# Fitting an antibody to a carrier protein's tryptophan site

A lone tryptophan sits between two glutamates in our target, a carrier domain-containing protein from Myxococcota. The binder is an antibody Fv, with its heavy chain (HC) and light chain (LC) each numbered sequentially.

Target: MDATSVNQALKGFITEKLLHGDGADLTDHTPLLEWEIVDSLAMVSLLTFVQKTFGVTIPDAEVSPRNFQSIEALQNLIVNVAQDRPEAADGDTNKGA

Starting Fv: VH: EVQLVESGGGLVQPGGSLRLSCAASGFTVSDSFMHWVRQAPGKGLEWVASIWPIFGLISYADSVKGRFTISADTSKNTAYLQMNSLRAEDTAVYYCARAGRGFFDYWGQGTLVTVSS VL: DIQMTQSPSSLSASVGDRVTITCRASQSILRHLAWYQQKPGKAPKLLIYSASNLQSGVPSRFSGSRSGTDFTLTISSLQPEDFATYYCQQNFVYPRTFGQGTKVEIK

Predicted structure:
Amino acid sequence: MDATSVNQALKGFITEKLLHGDGADLTDHTPLLEWEIVDSLAMVSLLTFVQKTFGVTIPDAEVSPRNFQSIEALQNLIVNVAQDRPEAADGDTNKGA
Amino acid sequence: EVQLVESGGGLVQPGGSLRLSCAASGFTVSDSFMHWVRQAPGKGLEWVASIWPIFGLISYADSVKGRFTISADTSKNTAYLQMNSLRAEDTAVYYCARAGRGFFDYWGQGTLVTVSS
Amino acid sequence: DIQMTQSPSSLSASVGDRVTITCRASQSILRHLAWYQQKPGKAPKLLIYSASNLQSGVPSRFSGSRSGTDFTLTISSLQPEDFATYYCQQNFVYPRTFGQGTKVEIK
Repeated sequence: MDATSVNQALKGFITEKLLHGDGADLTDHTPLLEWEIVDSLAMVSLLTFVQKTFGVTIPDAEVSPRNFQSIEALQNLIVNVAQDRPEAADGDTNKGA
Repeated sequence: EVQLVESGGGLVQPGGSLRLSCAASGFTVSDSFMHWVRQAPGKGLEWVASIWPIFGLISYADSVKGRFTISADTSKNTAYLQMNSLRAEDTAVYYCARAGRGFFDYWGQGTLVTVSS
Repeated sequence: DIQMTQSPSSLSASVGDRVTITCRASQSILRHLAWYQQKPGKAPKLLIYSASNLQSGVPSRFSGSRSGTDFTLTISSLQPEDFATYYCQQNFVYPRTFGQGTKVEIK
């Protein structure tokens, strides 16, 4: 799983769905929680997007301010969760980390 | 219909305590950032505190840190502001507000807190 | 903390006048600025969010714009019901901060 492609997909989703096209100033460090870009309804949409786009289900324990504070934090979480999946899950050949 | 109703204001002596309530209807308090904003008589607006109950995210203005505690009770659909060690400068109308898209789209009517000897 | 400086502090205008209120942030806040209207004895009401987006139910005579750290609220043709105090507010970082307000009085 490529961090750059995760980053681009997250920026695209956040711009289109959460900011309604108003994402010109969105960066890797944009404070998603402080600016309330991600609220309770947005969280459901975001997690659904992550699952559908990357095949990644974020564990409930990882749904935290630390991990959702920025695009960079969320990108790193997605990459880390994808790499920690059991190798025998469904023929997944991911040998990362 | 979204509504916010504050209560619990009144007259209190310096050093005293008061708990404000913000009863919400038309939405679930735990699903939103809830804020308290105050306005001293004849003065401007000052943000006081915020909570996003699902994550337990809480922030305070420096002027109230250590003295005020924001909380929410999901079963009563109500946000609270516990105010301790009150000072004369805490005298204000206290509004609760819901944040939508990061901005305060719904406000209560306010409740007056007067801190006076 | 981000300081929000409004000008003017007050103004008087006639019905039909174009009114402009400015708000300057002490550092970049991107588009994370709202405008509120407050009438005497009432809670504030959101007019403009994200610098230039009109909140639902707000008359189209209200508009917002941004140039760098300078933000402008414009009322294109002042109406009697627009007598109020107007506040800008940033939501870029905590603490959330407001401008000191601009009181608009109808002559």

Every structure and effect here comes from computer prediction, and none from measurement. Each variant is compared with the parent, the best design so far. The first parent has no reliable pose on the target.

## CDR-H2 and the light-chain loops

What does HC F55K with LC R31V do to predicted affinity? It lowers it. CDR-H2 trades an aromatic ring for a charge, while CDR-L1 loses a charge. Neither design docks convincingly, so contacts cannot explain the drop.

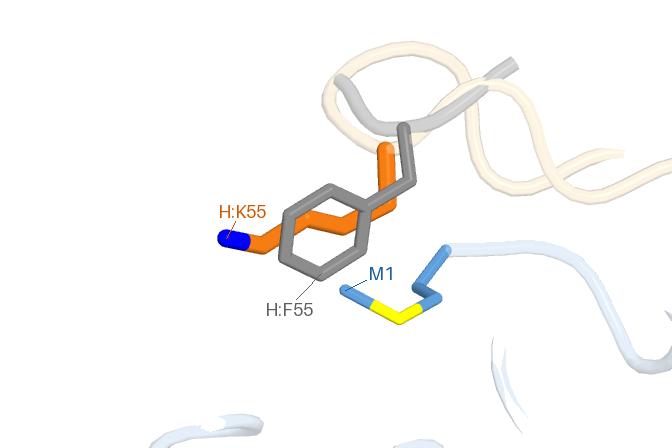
HC F55K near target M1, with the old binder laid onto the new pose; in close-ups, old side chains are gray, new ones orange and target residues blue. In every panel, a dashed line is a polar contact in that particular model; a bond that most other predictions lack is treated as absent in the text.

Is LC F92Y/R96Y expected to bind worse? Yes, worse. These CDR-L3 mutations add a hydroxyl and remove a positive charge, but there is still no dependable pose to interpret.

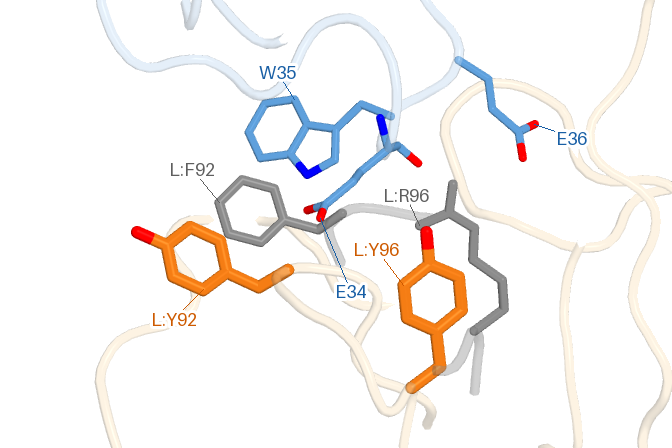
LC F92Y/R96Y with target E34, W35 and E36.

## Around the target's V38, D39 and S40

True or false: HC F33Y/W52Y with LC V93Q is predicted to bind less tightly? False; it binds far more tightly in the model, and a clear pose emerges. HC Y33, in CDR-H1, rests against the target's E36, V38 and D39 and hydrogen-bonds to the V38 backbone. HC Y52, in CDR-H2, lies against D39 and bonds to the S40 backbone. LC Q93 only grazes target E34.

Tyrosine plausibly suits this loop by offering both a ring and a hydroxyl, though the mutations share the credit. All three carry forward.

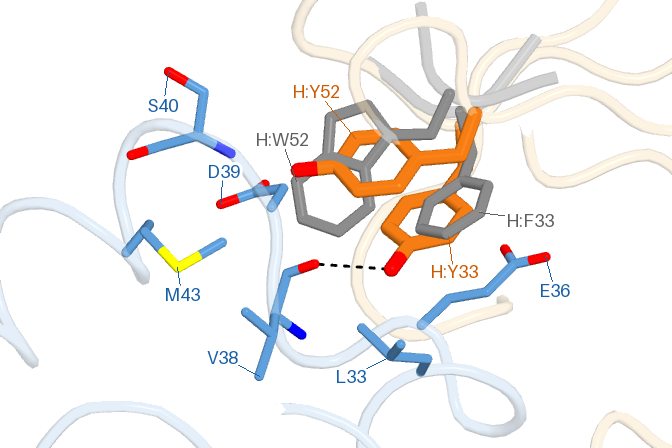
HC F33Y/W52Y with target L33, E36, V38, D39, S40 and M43.

How does HC Y52R change predicted affinity? It lowers it. Arginine still touches target D39, but forms no salt bridge and bonds to the backbone of V38 instead of S40. HC Y33 shifts its own bond from target V38 to L33. The tyrosine pair seems to fit better than this rearrangement.

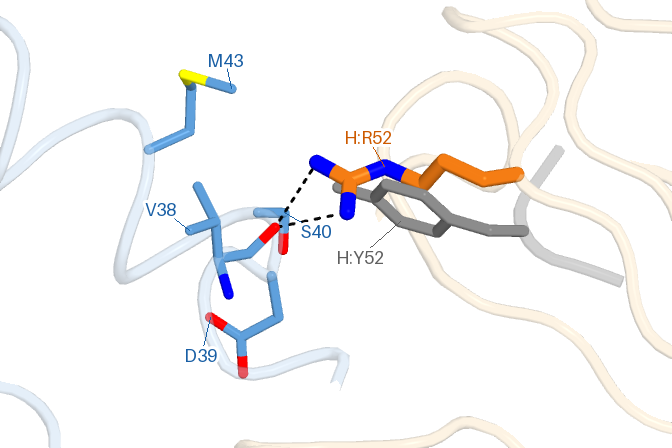
HC Y52R with target V38, D39, S40 and M43.

## The hydrophobic patch and the target's W35 and E36

Will HC F55Y/A99K/G102I bind worse in the model? Yes, far worse, with no trustworthy pose. In the parent, HC F55 nestles among the target's L33, M43, V63, S64, P65 and F68, while A99 and G102 of CDR-H3 skim target E36. A hydroxyl in a greasy patch could be costly, as could crowding in CDR-H3, but this variant cannot separate them.

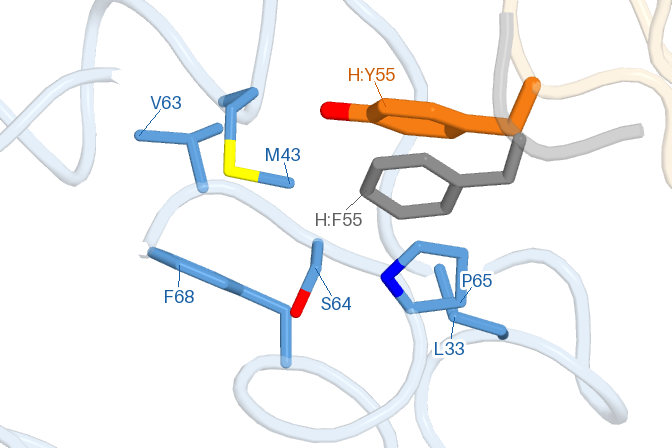
HC F55Y with target L33, M43, V63, S64, P65 and F68.

True or false: LC F92Y alone weakens predicted binding? False; it is roughly equal. Either ring lies against target W35, and the hydrogen bond comes from the binder's backbone, so the hydroxyl apparently adds little. The parent stays.

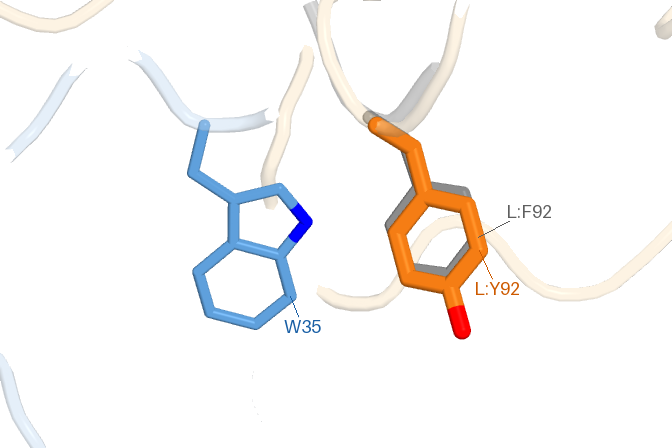
LC F92Y with target W35.

## CDR-H1 and its neighbors

What happens to computed affinity with HC Y33G? It falls sharply. Glycine gives up the packing on target V38 and D39 and the bond to the V38 backbone, and hardly reaches E36. Neighbors find new hydrogen bonds, but these apparently cannot replace the tyrosine.

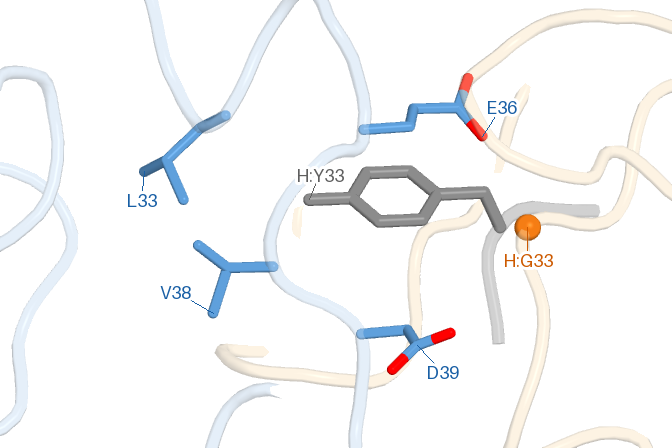
HC Y33G with target L33, E36, V38 and D39.

Is HC H35F predicted to bind worse? Yes, far worse, and the pose becomes uncertain. The histidine hydrogen-bonds to target E36. Phenylalanine is larger and cannot make that bond, so it probably crowds the carboxylate while depriving it of a partner.

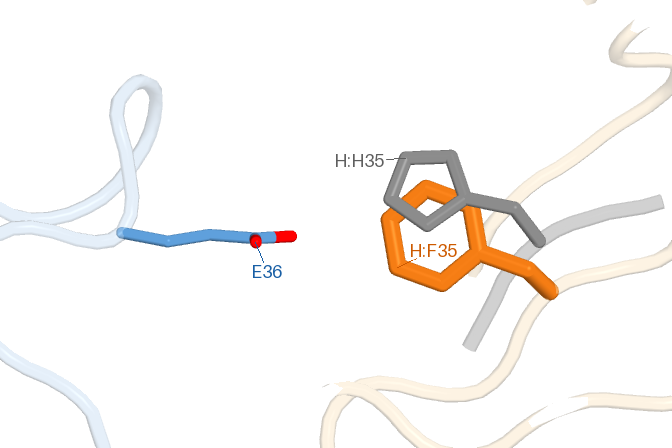
HC H35F with target E36.

True or false: HC Y33F/R101H is expected to bind less tightly? True. HC F33 keeps the ring contacts but loses the bond to target V38. In CDR-H3, the histidine touches target L18, where arginine reached L19 and I37. Either change could account for the decline.

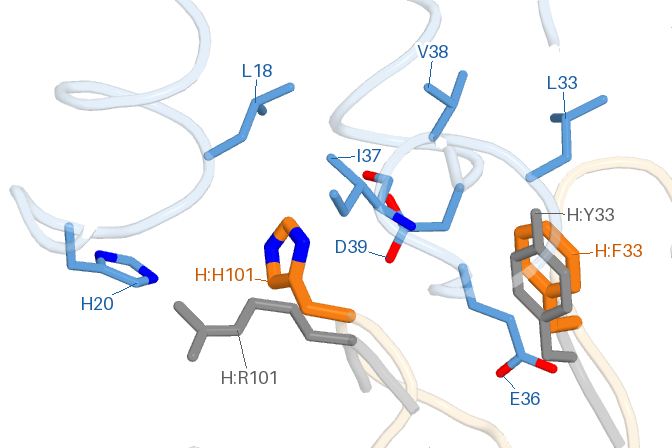
HC Y33F/R101H with target L18, H20, L33, E36, I37, V38 and D39.

## The light chain and the target's acidic residues

What does LC H32R do to predicted affinity? It raises it greatly. Like histidine, this CDR-L1 arginine packs against target W35, but it also hydrogen-bonds to that residue's backbone. Nearby, LC R31 gains a salt bridge and a backbone hydrogen bond with target D25, and LC S50 bonds to target D22. The longer side chain may help seat the light chain against this acidic loop. This variant becomes the parent.

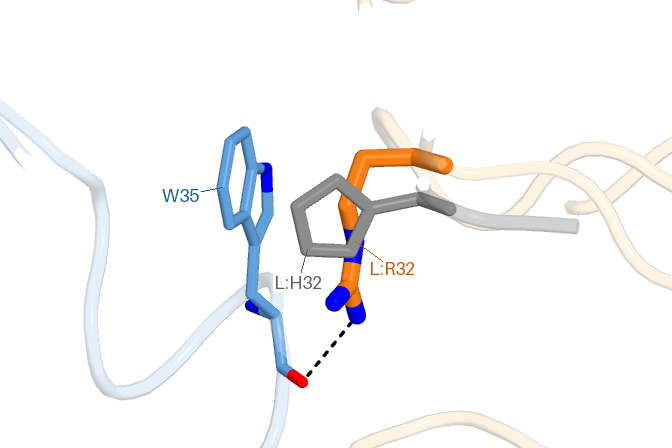
LC H32R with target W35.

Does HC Y52R with LC R96Q bind worse in the model? Yes, far worse. HC Y52 had contacted target D39, S40 and M43, whereas arginine merely brushes L33. LC Q96 loses the salt bridge to target E36 and the bond to the E34 backbone. HC L57 also leaves target L33 and P65. Y52R was unfavorable alone, and losing the charge pair likely adds to the cost.

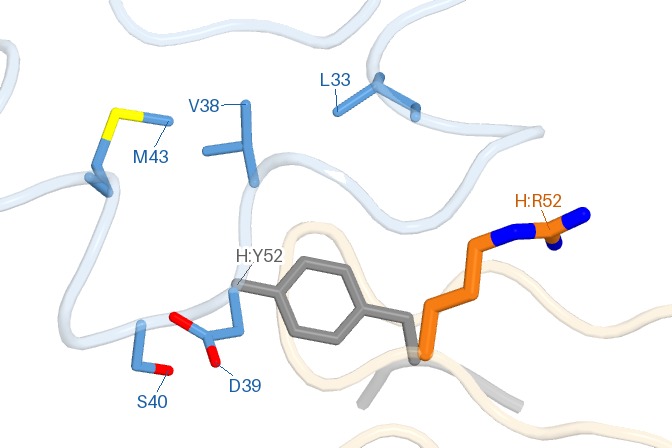
HC Y52R with target L33, V38, D39, S40 and M43.

True or false: HC Y33F with LC F92P/R96Y loosens predicted binding? True, and by a lot, with no reliable pose left. The mutations remove the hydroxyl at target V38, the ring against W35 and the positive charge at E36. Their separate costs cannot be untangled.

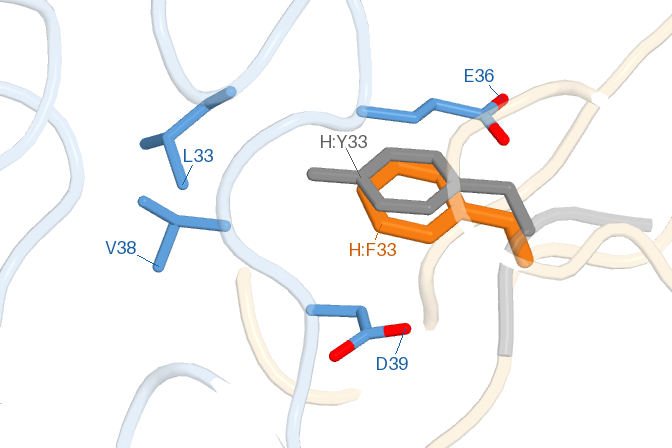
HC Y33F with target L33, E36, V38 and D39.

## CDR-H2 beside the target's M43

Where does HC I54T/F55S with LC Y94I take predicted affinity? Far down. HC T54 gains a hydrogen bond to target S40, which isoleucine only grazed. But HC S55 retains just a faint touch on P65 where phenylalanine filled the hydrophobic patch. LC I94 keeps its hold on target E34 but loses tyrosine's bond to E36. The missing rings probably outweigh the new bond.

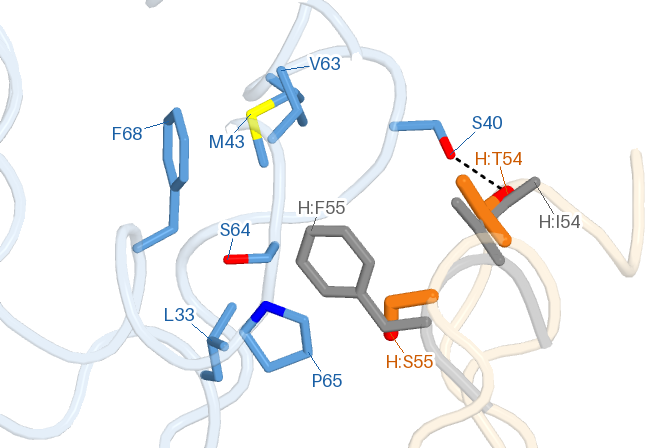
HC I54T/F55S with target L33, S40, M43, V63, S64, P65 and F68.

Is HC I54F/F104L expected to bind worse? No, better. HC F54 now packs against target M43, and aromatic rings often pair well with methionine. HC position 104, in CDR-H3, makes no lasting target contact with either side chain. That points to F54 as the likelier cause, although an indirect effect of L104 remains possible. Both carry forward.

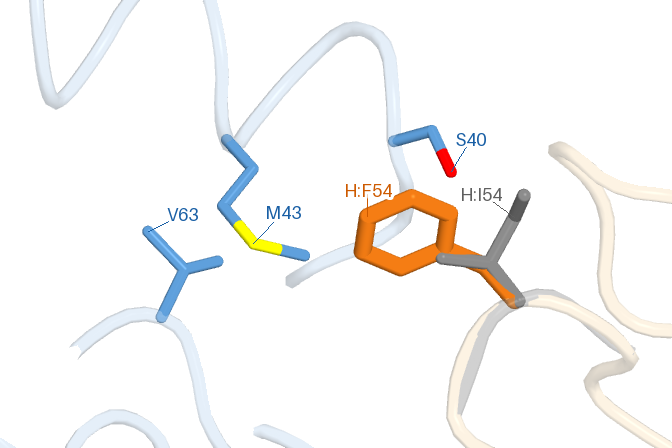
HC I54F with target S40, M43 and V63.

True or false: HC F55W with LC F92Y is predicted to bind less tightly? False; the two designs are about level. HC W55 covers the same patch and also reaches target F68, while LC Y92 keeps the contacts with target W35. The patch seems to accept a bigger ring without rewarding it, and the parent stays.

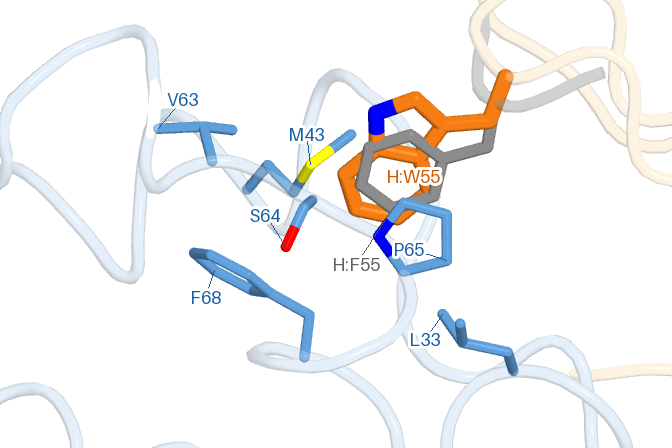
HC F55W with target L33, M43, V63, S64, P65 and F68.

What does HC D31N/S50I/F54L do to computed affinity? It lowers it. HC N31 keeps the backbone bond to target S40 but loses aspartate's side-chain bond, and HC L54 scarcely reaches target M43. HC I50, like serine, just skims target E36. HC Y52 also loses its bonds to S40, turning to the V38 backbone. A looser grip on S40 and M43 is a plausible explanation.

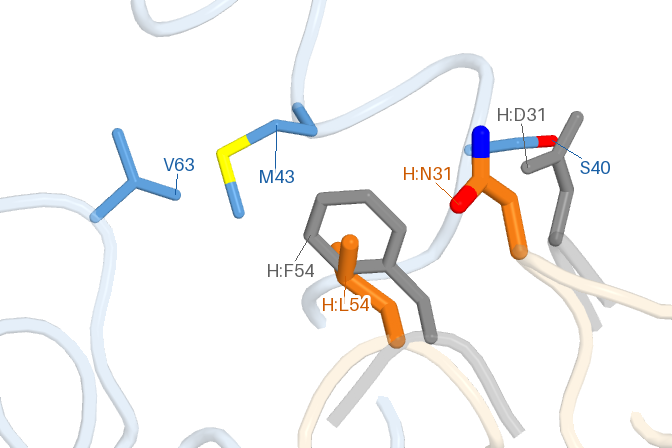
HC D31N/F54L with target S40, M43 and V63.

## What this target wants

The best design carries HC F33Y/W52Y/I54F/F104L and LC H32R/V93Q. It has a confident modelled interface and is predicted to bind far better than the start.

Final Fv: VH: EVQLVESGGGLVQPGGSLRLSCAASGFTVSDSYMHWVRQAPGKGLEWVASIYPFFGLISYADSVKGRFTISADTSKNTAYLQMNSLRAEDTAVYYCARAGRGFLDYWGQGTLVTVSS VL: DIQMTQSPSSLSASVGDRVTITCRASQSILRRLAWYQQKPGKAPKLLIYSASNLQSGVPSRFSGSRSGTDFTLTISSLQPEDFATYYCQQNFQYPRTFGQGTKVEIK

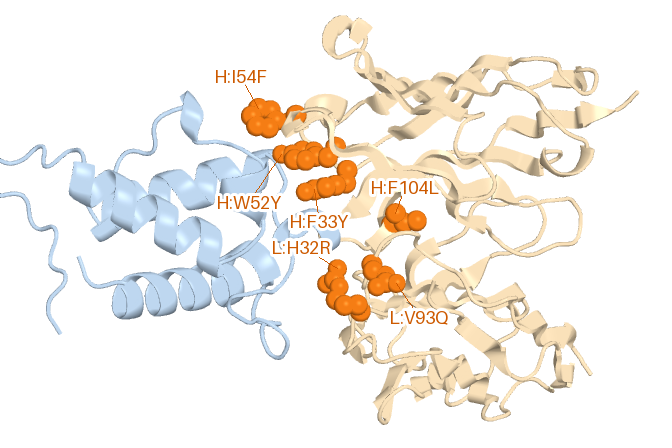
The final complex, with the target pale blue, the binder pale orange and side chains that differ from the start as orange spheres.

Along the target's V38–S40 loop, the predictions favor tyrosines at HC 33 and 52, which combine packing with bonds to the target backbone, and HC D31 beside S40. On the hydrophobic patch around L33, M43 and P65, they favor phenylalanine at HC 54 and phenylalanine or tryptophan at HC 55, supported by HC L57.

At the target's W35, they favor LC R32 and a phenylalanine or tyrosine at LC 92. The target's acids are best met by hydrogen-bond donors and positive charge: HC H35, LC Y94 and LC R96 for E36, and LC R31 for D22 and D25.

The clearest things to avoid, each predicted to weaken binding alone, are glycine at HC 33, phenylalanine at HC 35 and arginine at HC 52. Small or charged polar residues at HC 55 and loss of LC R96 also look unfavorable, though they appear only alongside other mutations.